Mutating a nanobody against a Streptomyces WD-40 repeat protein

The target is a putative WD-40 repeat protein from Streptomyces, possibly just one domain of it: MGRQERPLDPGAGPEQRFAFALRKLRSEAGGPTYRAMAQRTPYTVSTLSRAAAGEQLPSLEVTLAYVAACGGDREEWERHWRQTSEEIALRAVEDDDAEPPYQGLARFEPGDHERFFGRDRE

The starting nanobody, numbered sequentially along its chain, is: QVQLVESGGSLVQPGGSLRLSCAASGRTLGIAAMGWFRQAPGKEREFVAAINLFDGSTNYADSAKGRFTLSRDNTKNTVYLQMNSLKPDDTAVYYCAASYLLFVTRRESWYDYWGQGTQVTVSS

A model of the two together, with the target as the first chain:
């Protein structure tokens, strides 16, 4: 019933490297299903599964929910997220096609921050 | 596939100094942290120090603070552990470890690659 996650290449870039780290955290937590994790977050199974798919950097909020569901340390993961986000942003300065972090669907409406809109004005 | 090769382990007298190095080769793109662990005979392997290769931040075990300095050469994927004021209790096999994670963590399970180790012996 559950899908096998596609293999990641942590050497392929910051998005896949970050997802690789999330999967490692989940594995160390005993490999909870995304269904079990979703019960402990405001996010859907789909949102949590996509956070670790390696396609886009999840938002900080989705990341911290994933981490909490797996018993990870909030401060370490926030720092890791910010460093990864900065790496992606540097790539975006060199490549105007870079995509913003994945926000995910929440059962409650979290606000988006101005960072997306600031790039268009420059 | 990343290979880690330690060097610099030797016999030294108490109070002496050693510099260990660890060179990473192979598919090193994406390695984000490197560190050192050690294992004394009859003991569990313990954390010594780690460095975040992105921002240079470090984490040292209490036993290493003030005596050991971890530094890096990002252009060659090499880290160095300068060990000063060595004591007999520092006698151990020292292992280099590398991780795709940006964490400078003490947790062994977060390191993806390990070297074969280099012996440091501090003998009076």
């Amino acid at each position: 019933m559950g899908r096998q996650e596609r293999p990641l290449d942590p050497g392929a870039g910051p998005e896949q490297r970050f997802a690789f780290a999330l999967r490692k955290l989940r594995s160390e937590a005993g490999g909870p299903t995304y269904r079990a994790m979703a019960q402990r977050t405001p996010y859907t199974v789909s949102t949590l599964s996509r956070a670790a798919a390696g396609e886009q950097l999840p938002s900080l909020e989705v990341t911290l929910a994933y981490v909490a569901a797996c018993g990870g340390d909030r401060e370490e993961w926030e720092r890791h997220w910010r460093q990864t986000s900065e790496e992606i942003a540097l790539r975006a300065v060199e490549d105007d096609d870079a995509e913003p972090p994945y926000q995910g669907l929440a059962r409650f409406e979290p606000g988006d921050h101005e960072r997306f809109f600031g790039r268009d004005r420059e | 596939q990343v290979q880690l090769v330690e060097s610099g382990g030797s016999l030294v007298q108490p109070g002496g100094s050693l510099r260990l190095s660890c060179a990473a080769s192979g598919r090193t793109l994406g390695i984000a942290a490197m560190g050192w662990f050690r294992q004394a005979p009859g003991k569990e392997r313990e954390f010594v120090a780690a460095i975040n290769l992105f921002d240079g931040s470090t984490n040292y075990a209490d036993s290493a603070k003030g005596r050991f300095t971890l530094s890096r050469d990002n252009t060659k994927n090499t880290v160095y552990l300068q060990m000063n004021s060595l004591k007999p209790d520092d006698t151990a096999v020292y292992y280099c470890a590398a991780s795709y994670l940006l964490f400078v963590t003490r947790r062994e399970s977060w390191y993806d690659y390990w070297g074969q180790g280099t012996q440091v012996t501090v003998s009076s």

All structures and binding effects here are computed estimates that experiments would have to confirm.

The first candidate has phenylalanine in place of Asn52 in CDR2 and methionine in place of Phe103 in CDR3. Predicted affinity is lower. In the starting design, Asn52 only grazes the target's Gln83, while Phe103 rests against the target's Glu76, Trp77 and His80. The mutant cannot be placed reliably, so either the added bulk or the lost ring could be responsible.

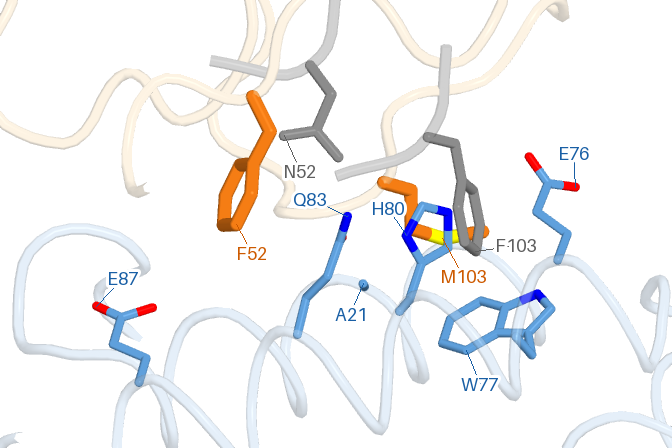
Phenylalanine in place of Asn52 and methionine in place of Phe103 near target Trp77, His80 and Gln83, with old side chains gray, new ones orange and target residues blue. These views use one predicted model apiece and draw its polar contacts as dashes; the text follows the consensus of the predictions, so the two can differ.

With glycine in place of Ser109 in CDR3, predicted binding is essentially unchanged. The serine hydrogen-bonds to the target's Glu28 and, through a backbone interaction, to its Lys24. The glycine's contacts are uncertain, but the hydroxyl seems to contribute little. The starting design remains the current lead.

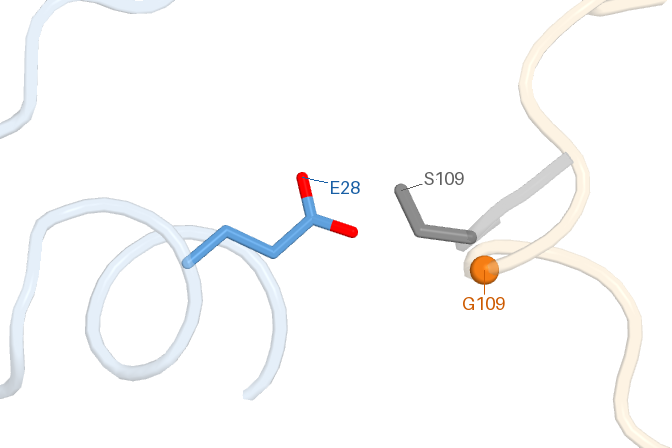
Glycine in place of Ser109, with target Glu28.

Tyrosine in place of Asp112, also in CDR3, is disfavored by the calculation. The aspartate forms a salt bridge with the target's Lys24, which a neutral ring cannot reproduce. Lost charge pairing is a plausible cause, though no dependable pose supports it.

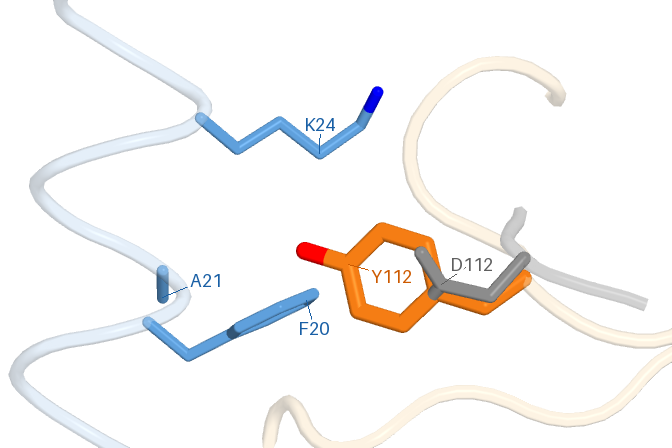
Tyrosine in place of Asp112, with target Phe20, Ala21 and Lys24.

Putting tyrosine in place of Asn52 gives a predicted loss. The asparagine sits at the edge of the target's Gln83, and where the tyrosine goes is unresolved. Both candidates with a ring here fall behind, which suggests that the position suits something smaller.

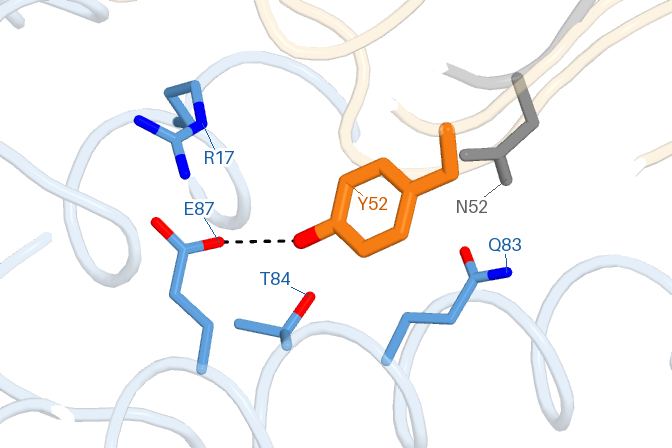
Tyrosine in place of Asn52, with target Arg17, Gln83, Thr84 and Glu87.

Tyrosine in place of Leu101 in CDR3 raises predicted affinity. The leucine touches only the target's Ala21, whereas the tyrosine spans Phe20, Ala21 and Lys24. A broad ring probably covers this helical surface better, including the hydrocarbon part of the lysine.

The neighbors adjust as well. The binder's Trp110 gains packing against target Lys24 but loses it against Trp77, the binder's Leu102 leaves target Gln83, and the Asp112 salt bridge disappears, so that bridge looks dispensable in this setting. This candidate becomes the current lead.

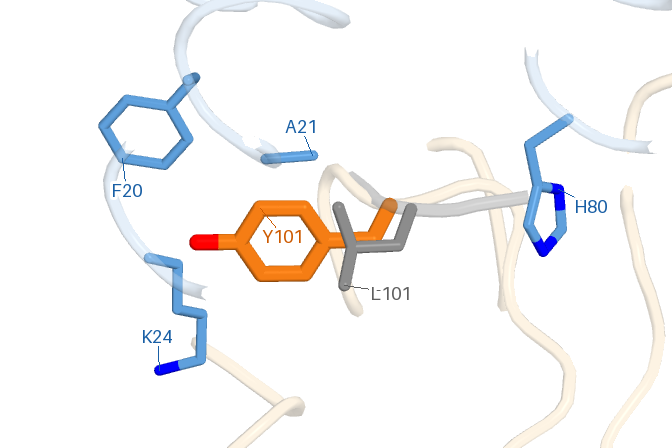
Tyrosine in place of Leu101, with target Phe20, Ala21, Lys24 and His80.

The next candidate combines arginine in place of Phe54 in CDR2 with isoleucine in place of Leu102 in CDR3. Predicted binding is sharply reduced. In the lead, Phe54 lies against the target's Gln83 and Glu87, and Leu102 against its His80. One mutation adds charge and the other moves a branch next to the backbone, but without a trustworthy model their effects cannot be separated here.

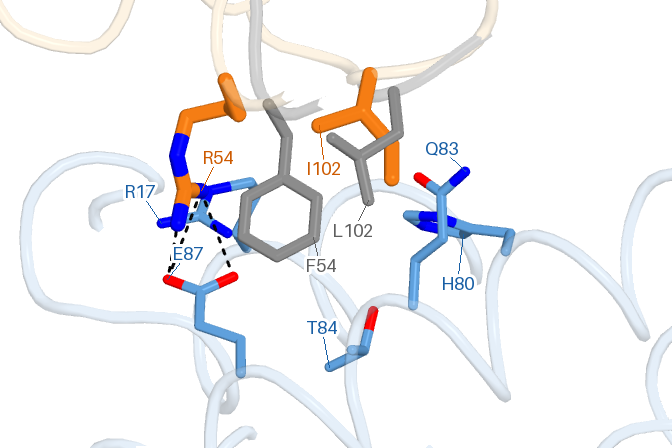
Arginine in place of Phe54 and isoleucine in place of Leu102, with target His80, Gln83 and Glu87.

Tyrosine in place of Asn52, together with proline in place of Leu102, underperforms in silico. In the current lead, Asn52 hydrogen-bonds to the target's Gln83 and Leu102 contacts its His80. The new arrangement is unclear. Proline could constrain the loop, but this tyrosine was already unfavorable in the starting design and might account for the result.

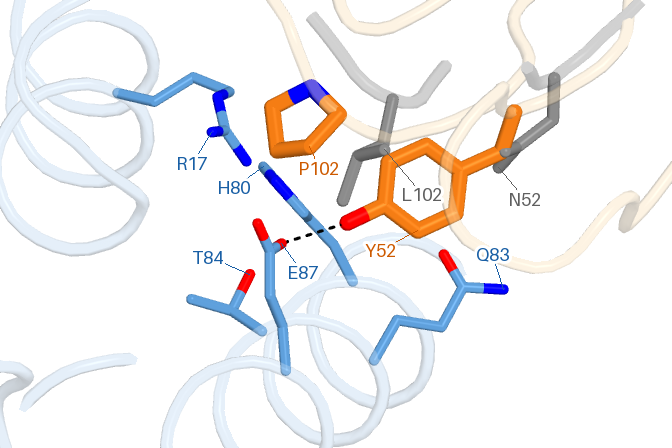
Tyrosine in place of Asn52 and proline in place of Leu102, with target His80, Gln83 and Glu87.

For glutamine in place of Gly30 in CDR1, predicted affinity is lower. The glycine just brushes the target's Pro10, Gly11 and Arg17. A longer side chain might reach further, but the mutant has no well-defined pose, and the contacts leave the loss unexplained.

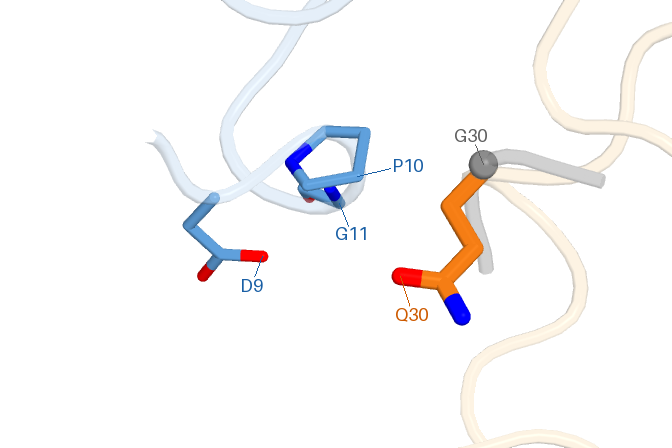
Glutamine in place of Gly30, with target Asp9, Pro10 and Gly11.

Asparagine in place of Arg107 plus arginine in place of Trp110, both in CDR3, produces a large predicted loss. Arg107 forms a salt bridge with the target's Glu28. Trp110 hydrogen-bonds to that same glutamate and packs against target Lys24, Leu25 and Glu28. The mutant's placement is uncertain, and with both a charge pair and a large ring removed, neither mutation can be singled out.

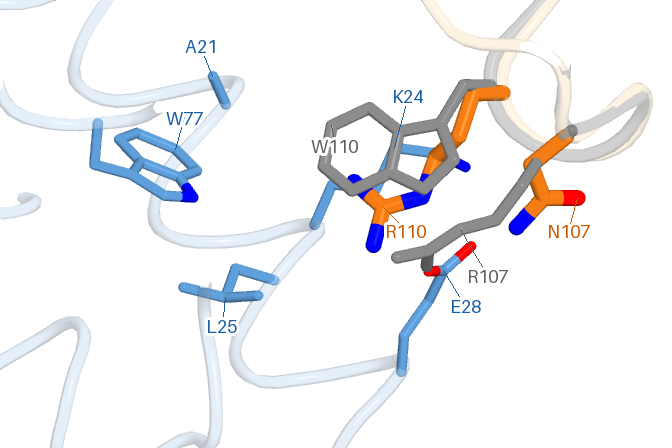
Asparagine in place of Arg107 and arginine in place of Trp110, overlaid on the earlier design's pose with target Lys24, Leu25 and Glu28.

Tyrosine in place of Leu102 leaves predicted binding about the same. Where leucine meets only the target's His80, tyrosine packs against His80 and Gln83 and hydrogen-bonds to Glu87. The nanobody also adopts a different pose, so the added contacts may be offset elsewhere. The current lead keeps its leucine.

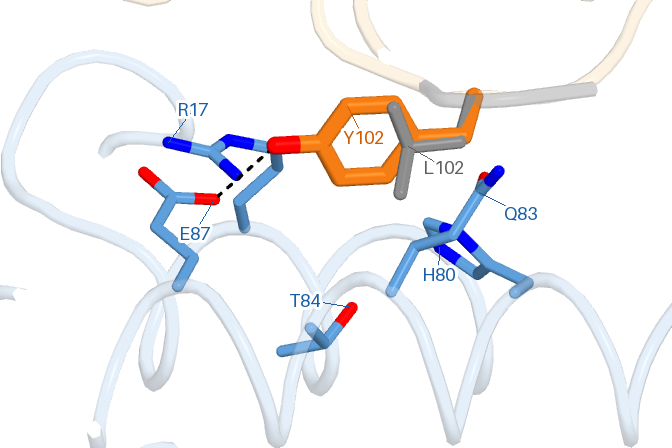
Tyrosine in place of Leu102, with target His80, Gln83 and Glu87 and the old binder overlaid on the new pose.

Glutamine in place of Trp110 is strongly disfavored by the calculation. Glutamine could in principle donate a hydrogen bond to the target's Glu28, but it lacks the flat surface that tryptophan lays over Lys24 and Leu25. Its actual contacts are unresolved, yet this single mutation suggests that the ring system matters greatly.

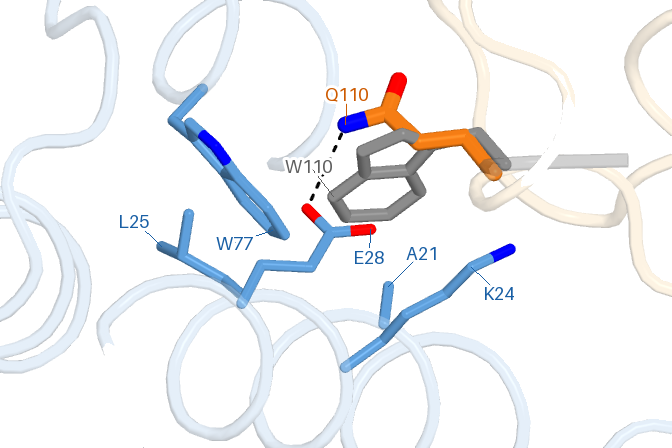
Glutamine in place of Trp110, with target Lys24, Leu25, Glu28 and Trp77.

With aspartate in place of Trp110, predicted affinity is again much lower, and no credible pose emerges. Aspartate would give up the same packing and put a negative charge near the target's Glu28. Since neutral glutamine also fares poorly, loss of the ring is the simpler shared explanation.

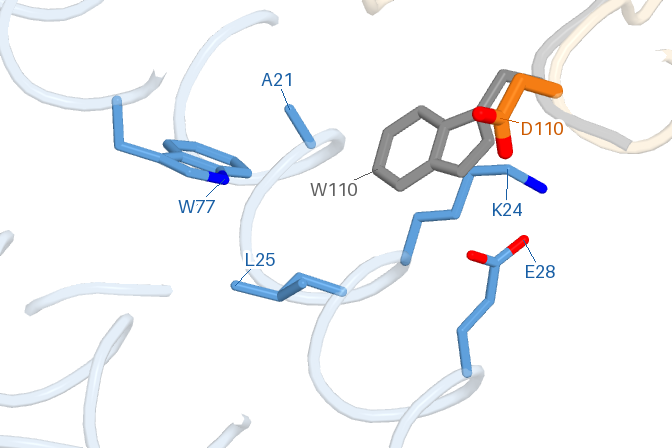
Aspartate in place of Trp110, overlaid on the earlier design's pose with target Lys24, Leu25, Glu28 and Trp77.

Another candidate has leucine in place of Tyr101 and tyrosine in place of Phe103. Predicted binding is reduced. The first mutation reverses the earlier gain along the target's Phe20, Ala21 and Lys24, and the second adds a hydroxyl to the ring facing its Glu76, Trp77 and His80. The complex is poorly defined and the reversal alone could explain the drop, so this says little about tyrosine at 103.

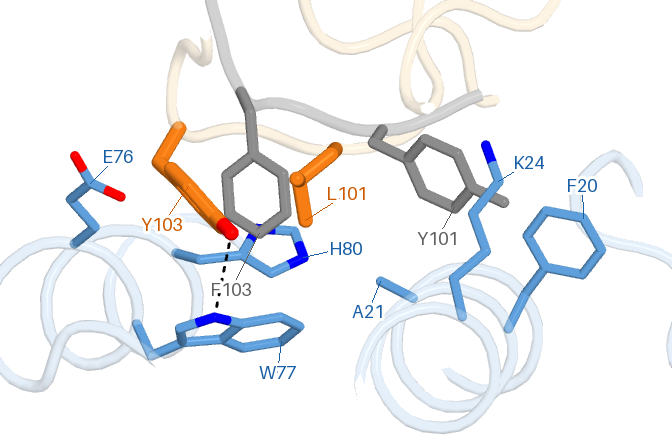
Leucine in place of Tyr101 and tyrosine in place of Phe103, with target Phe20, Ala21, Lys24, Glu76, Trp77 and His80.

Arginine in place of Phe54, this time alone, gives a predicted loss. The phenylalanine contacts the target's Gln83 and Glu87, and although arginine might be expected to pair with that glutamate, no reliable model shows it doing so. The drop is smaller than when isoleucine at 102 accompanied it, which suggests that the isoleucine added a cost of its own.

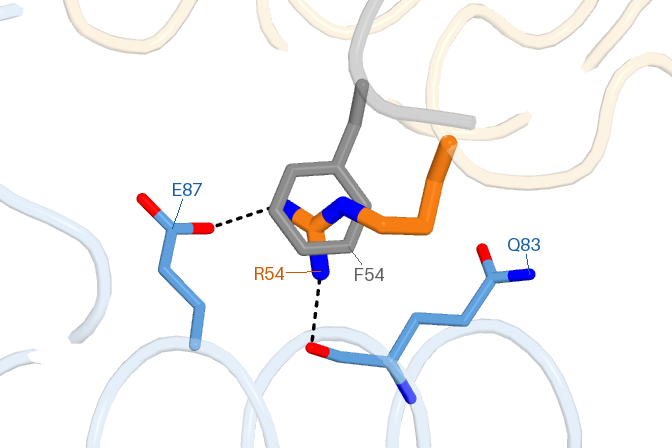
Arginine in place of Phe54, with target Gln83 and Glu87.

Glutamine in place of Gly30, combined with tyrosine in place of Leu102, outperforms the current lead in silico. Gln30 packs against the target's Gly11, which the glycine only skimmed. Tyr102 keeps the leucine's contact with target His80 and adds a backbone hydrogen bond to it, packing against Gln83 and a hydrogen bond to Glu87. Elsewhere, the binder's Phe54 reaches target Glu86, and its Tyr100 gains packing and a backbone hydrogen bond with target Arg17.

Separately, the glutamine was unfavorable and the tyrosine neutral, so the gain belongs to the pair. Perhaps the tyrosine shifts the nanobody into a position where the glutamine fits. Both mutations are carried into the new lead.

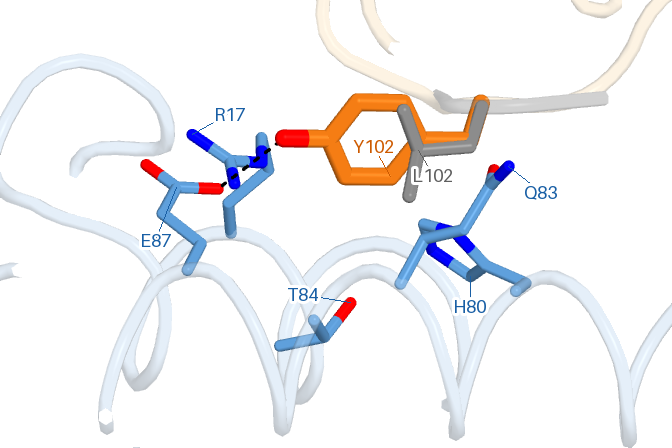
Tyrosine in place of Leu102, with target Arg17, His80, Gln83 and Glu87 and the old binder overlaid on the new pose.

With isoleucine in place of Phe103 and aspartate in place of Trp110, predicted affinity is far lower. Phe103 sits against the target's Glu76, Trp77 and His80, while Trp110 now covers its Ala21, Lys24, Leu25, Glu28 and Trp77. The mutant lacks both rings and cannot be positioned with any certainty. Aspartate alone was already very costly, so the isoleucine's share is unknown.

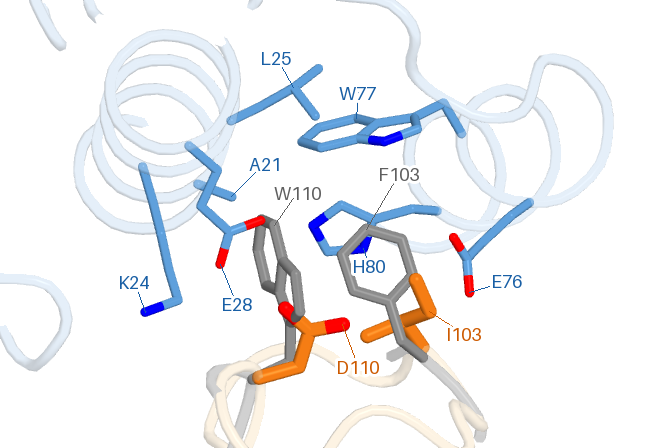
Isoleucine in place of Phe103 and aspartate in place of Trp110, overlaid on the earlier design's pose with target Leu25, Glu28, Trp77 and His80.

Glutamine in place of Phe103 underperforms by a wide margin in silico. Its contacts are undetermined, but a flexible polar side chain is probably a poor substitute for a ring against the target's Trp77 and His80. This single mutation isolates the importance of Phe103.

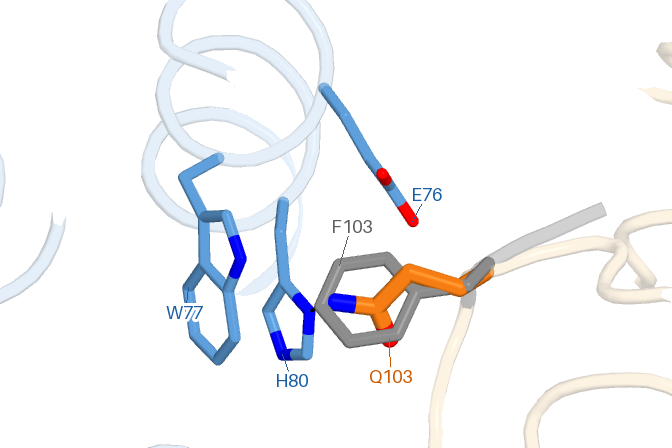
Glutamine in place of Phe103, with target Glu76, Trp77 and His80.

With serine in place of Phe54, predicted binding is improved. In the lead, the phenylalanine packs against the target's Gln83, Glu86 and Leu90, while the serine makes only a glancing contact with Gln83. The contacts do not explain the gain. A small side chain may let the rest of the interface settle, which would fit the loss with long, charged arginine, although that was tried in an earlier lead. The serine is kept.

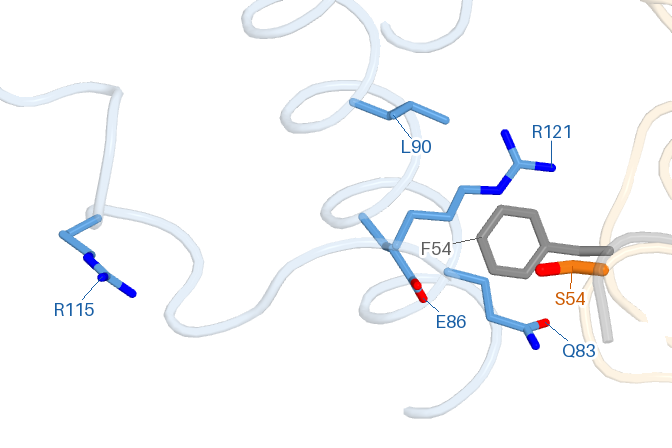
Serine in place of Phe54, with target Gln83, Glu86 and Leu90.

This candidate is the best overall, with a confidently modelled interface and much higher predicted affinity than the start. It carries Gln30, Ser54, Tyr101 and Tyr102: QVQLVESGGSLVQPGGSLRLSCAASGRTLQIAAMGWFRQAPGKEREFVAAINLSDGSTNYADSAKGRFTLSRDNTKNTVYLQMNSLKPDDTAVYYCAASYYYFVTRRESWYDYWGQGTQVTVSS

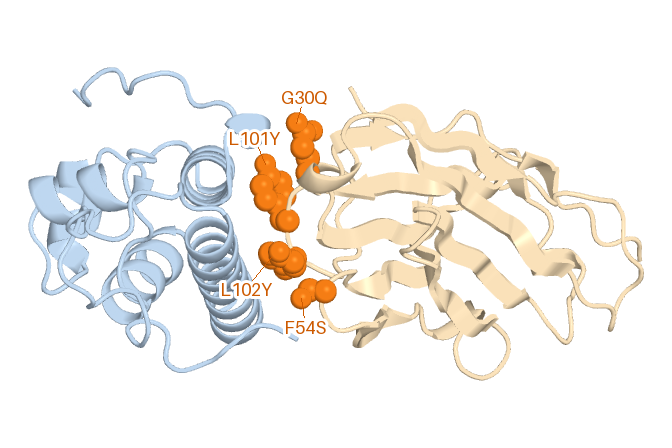
The whole final complex, with the target pale blue, the binder pale orange and the side chains that differ from the start as orange spheres.

Against this target, the predictions favor a run of aromatic CDR3 side chains laid across its helices. The clearest preferences are for the binder's Trp110, which covers target Ala21, Lys24, Leu25 and Trp77 and hydrogen-bonds to Glu28, and its Phe103, against target Glu76, Trp77 and His80. Tyrosine is preferred to leucine at 101, where it ends up against target Arg17, Ala21 and His80, while the unmutated Tyr100 meets target Pro10 and Arg17. Tyrosine at 102 engages target His80, Gln83 and Glu87, but gives a predicted gain only together with Gln30.

In CDR2, the calculations favor modest polar side chains, with Asn52 and Asp55 hydrogen-bonding to target Gln83 and serine at 54. They argue against polar or charged replacements for Trp110, glutamine at 103, a bulky ring at 52, arginine at 54 and, at least in the starting design, tyrosine at 112.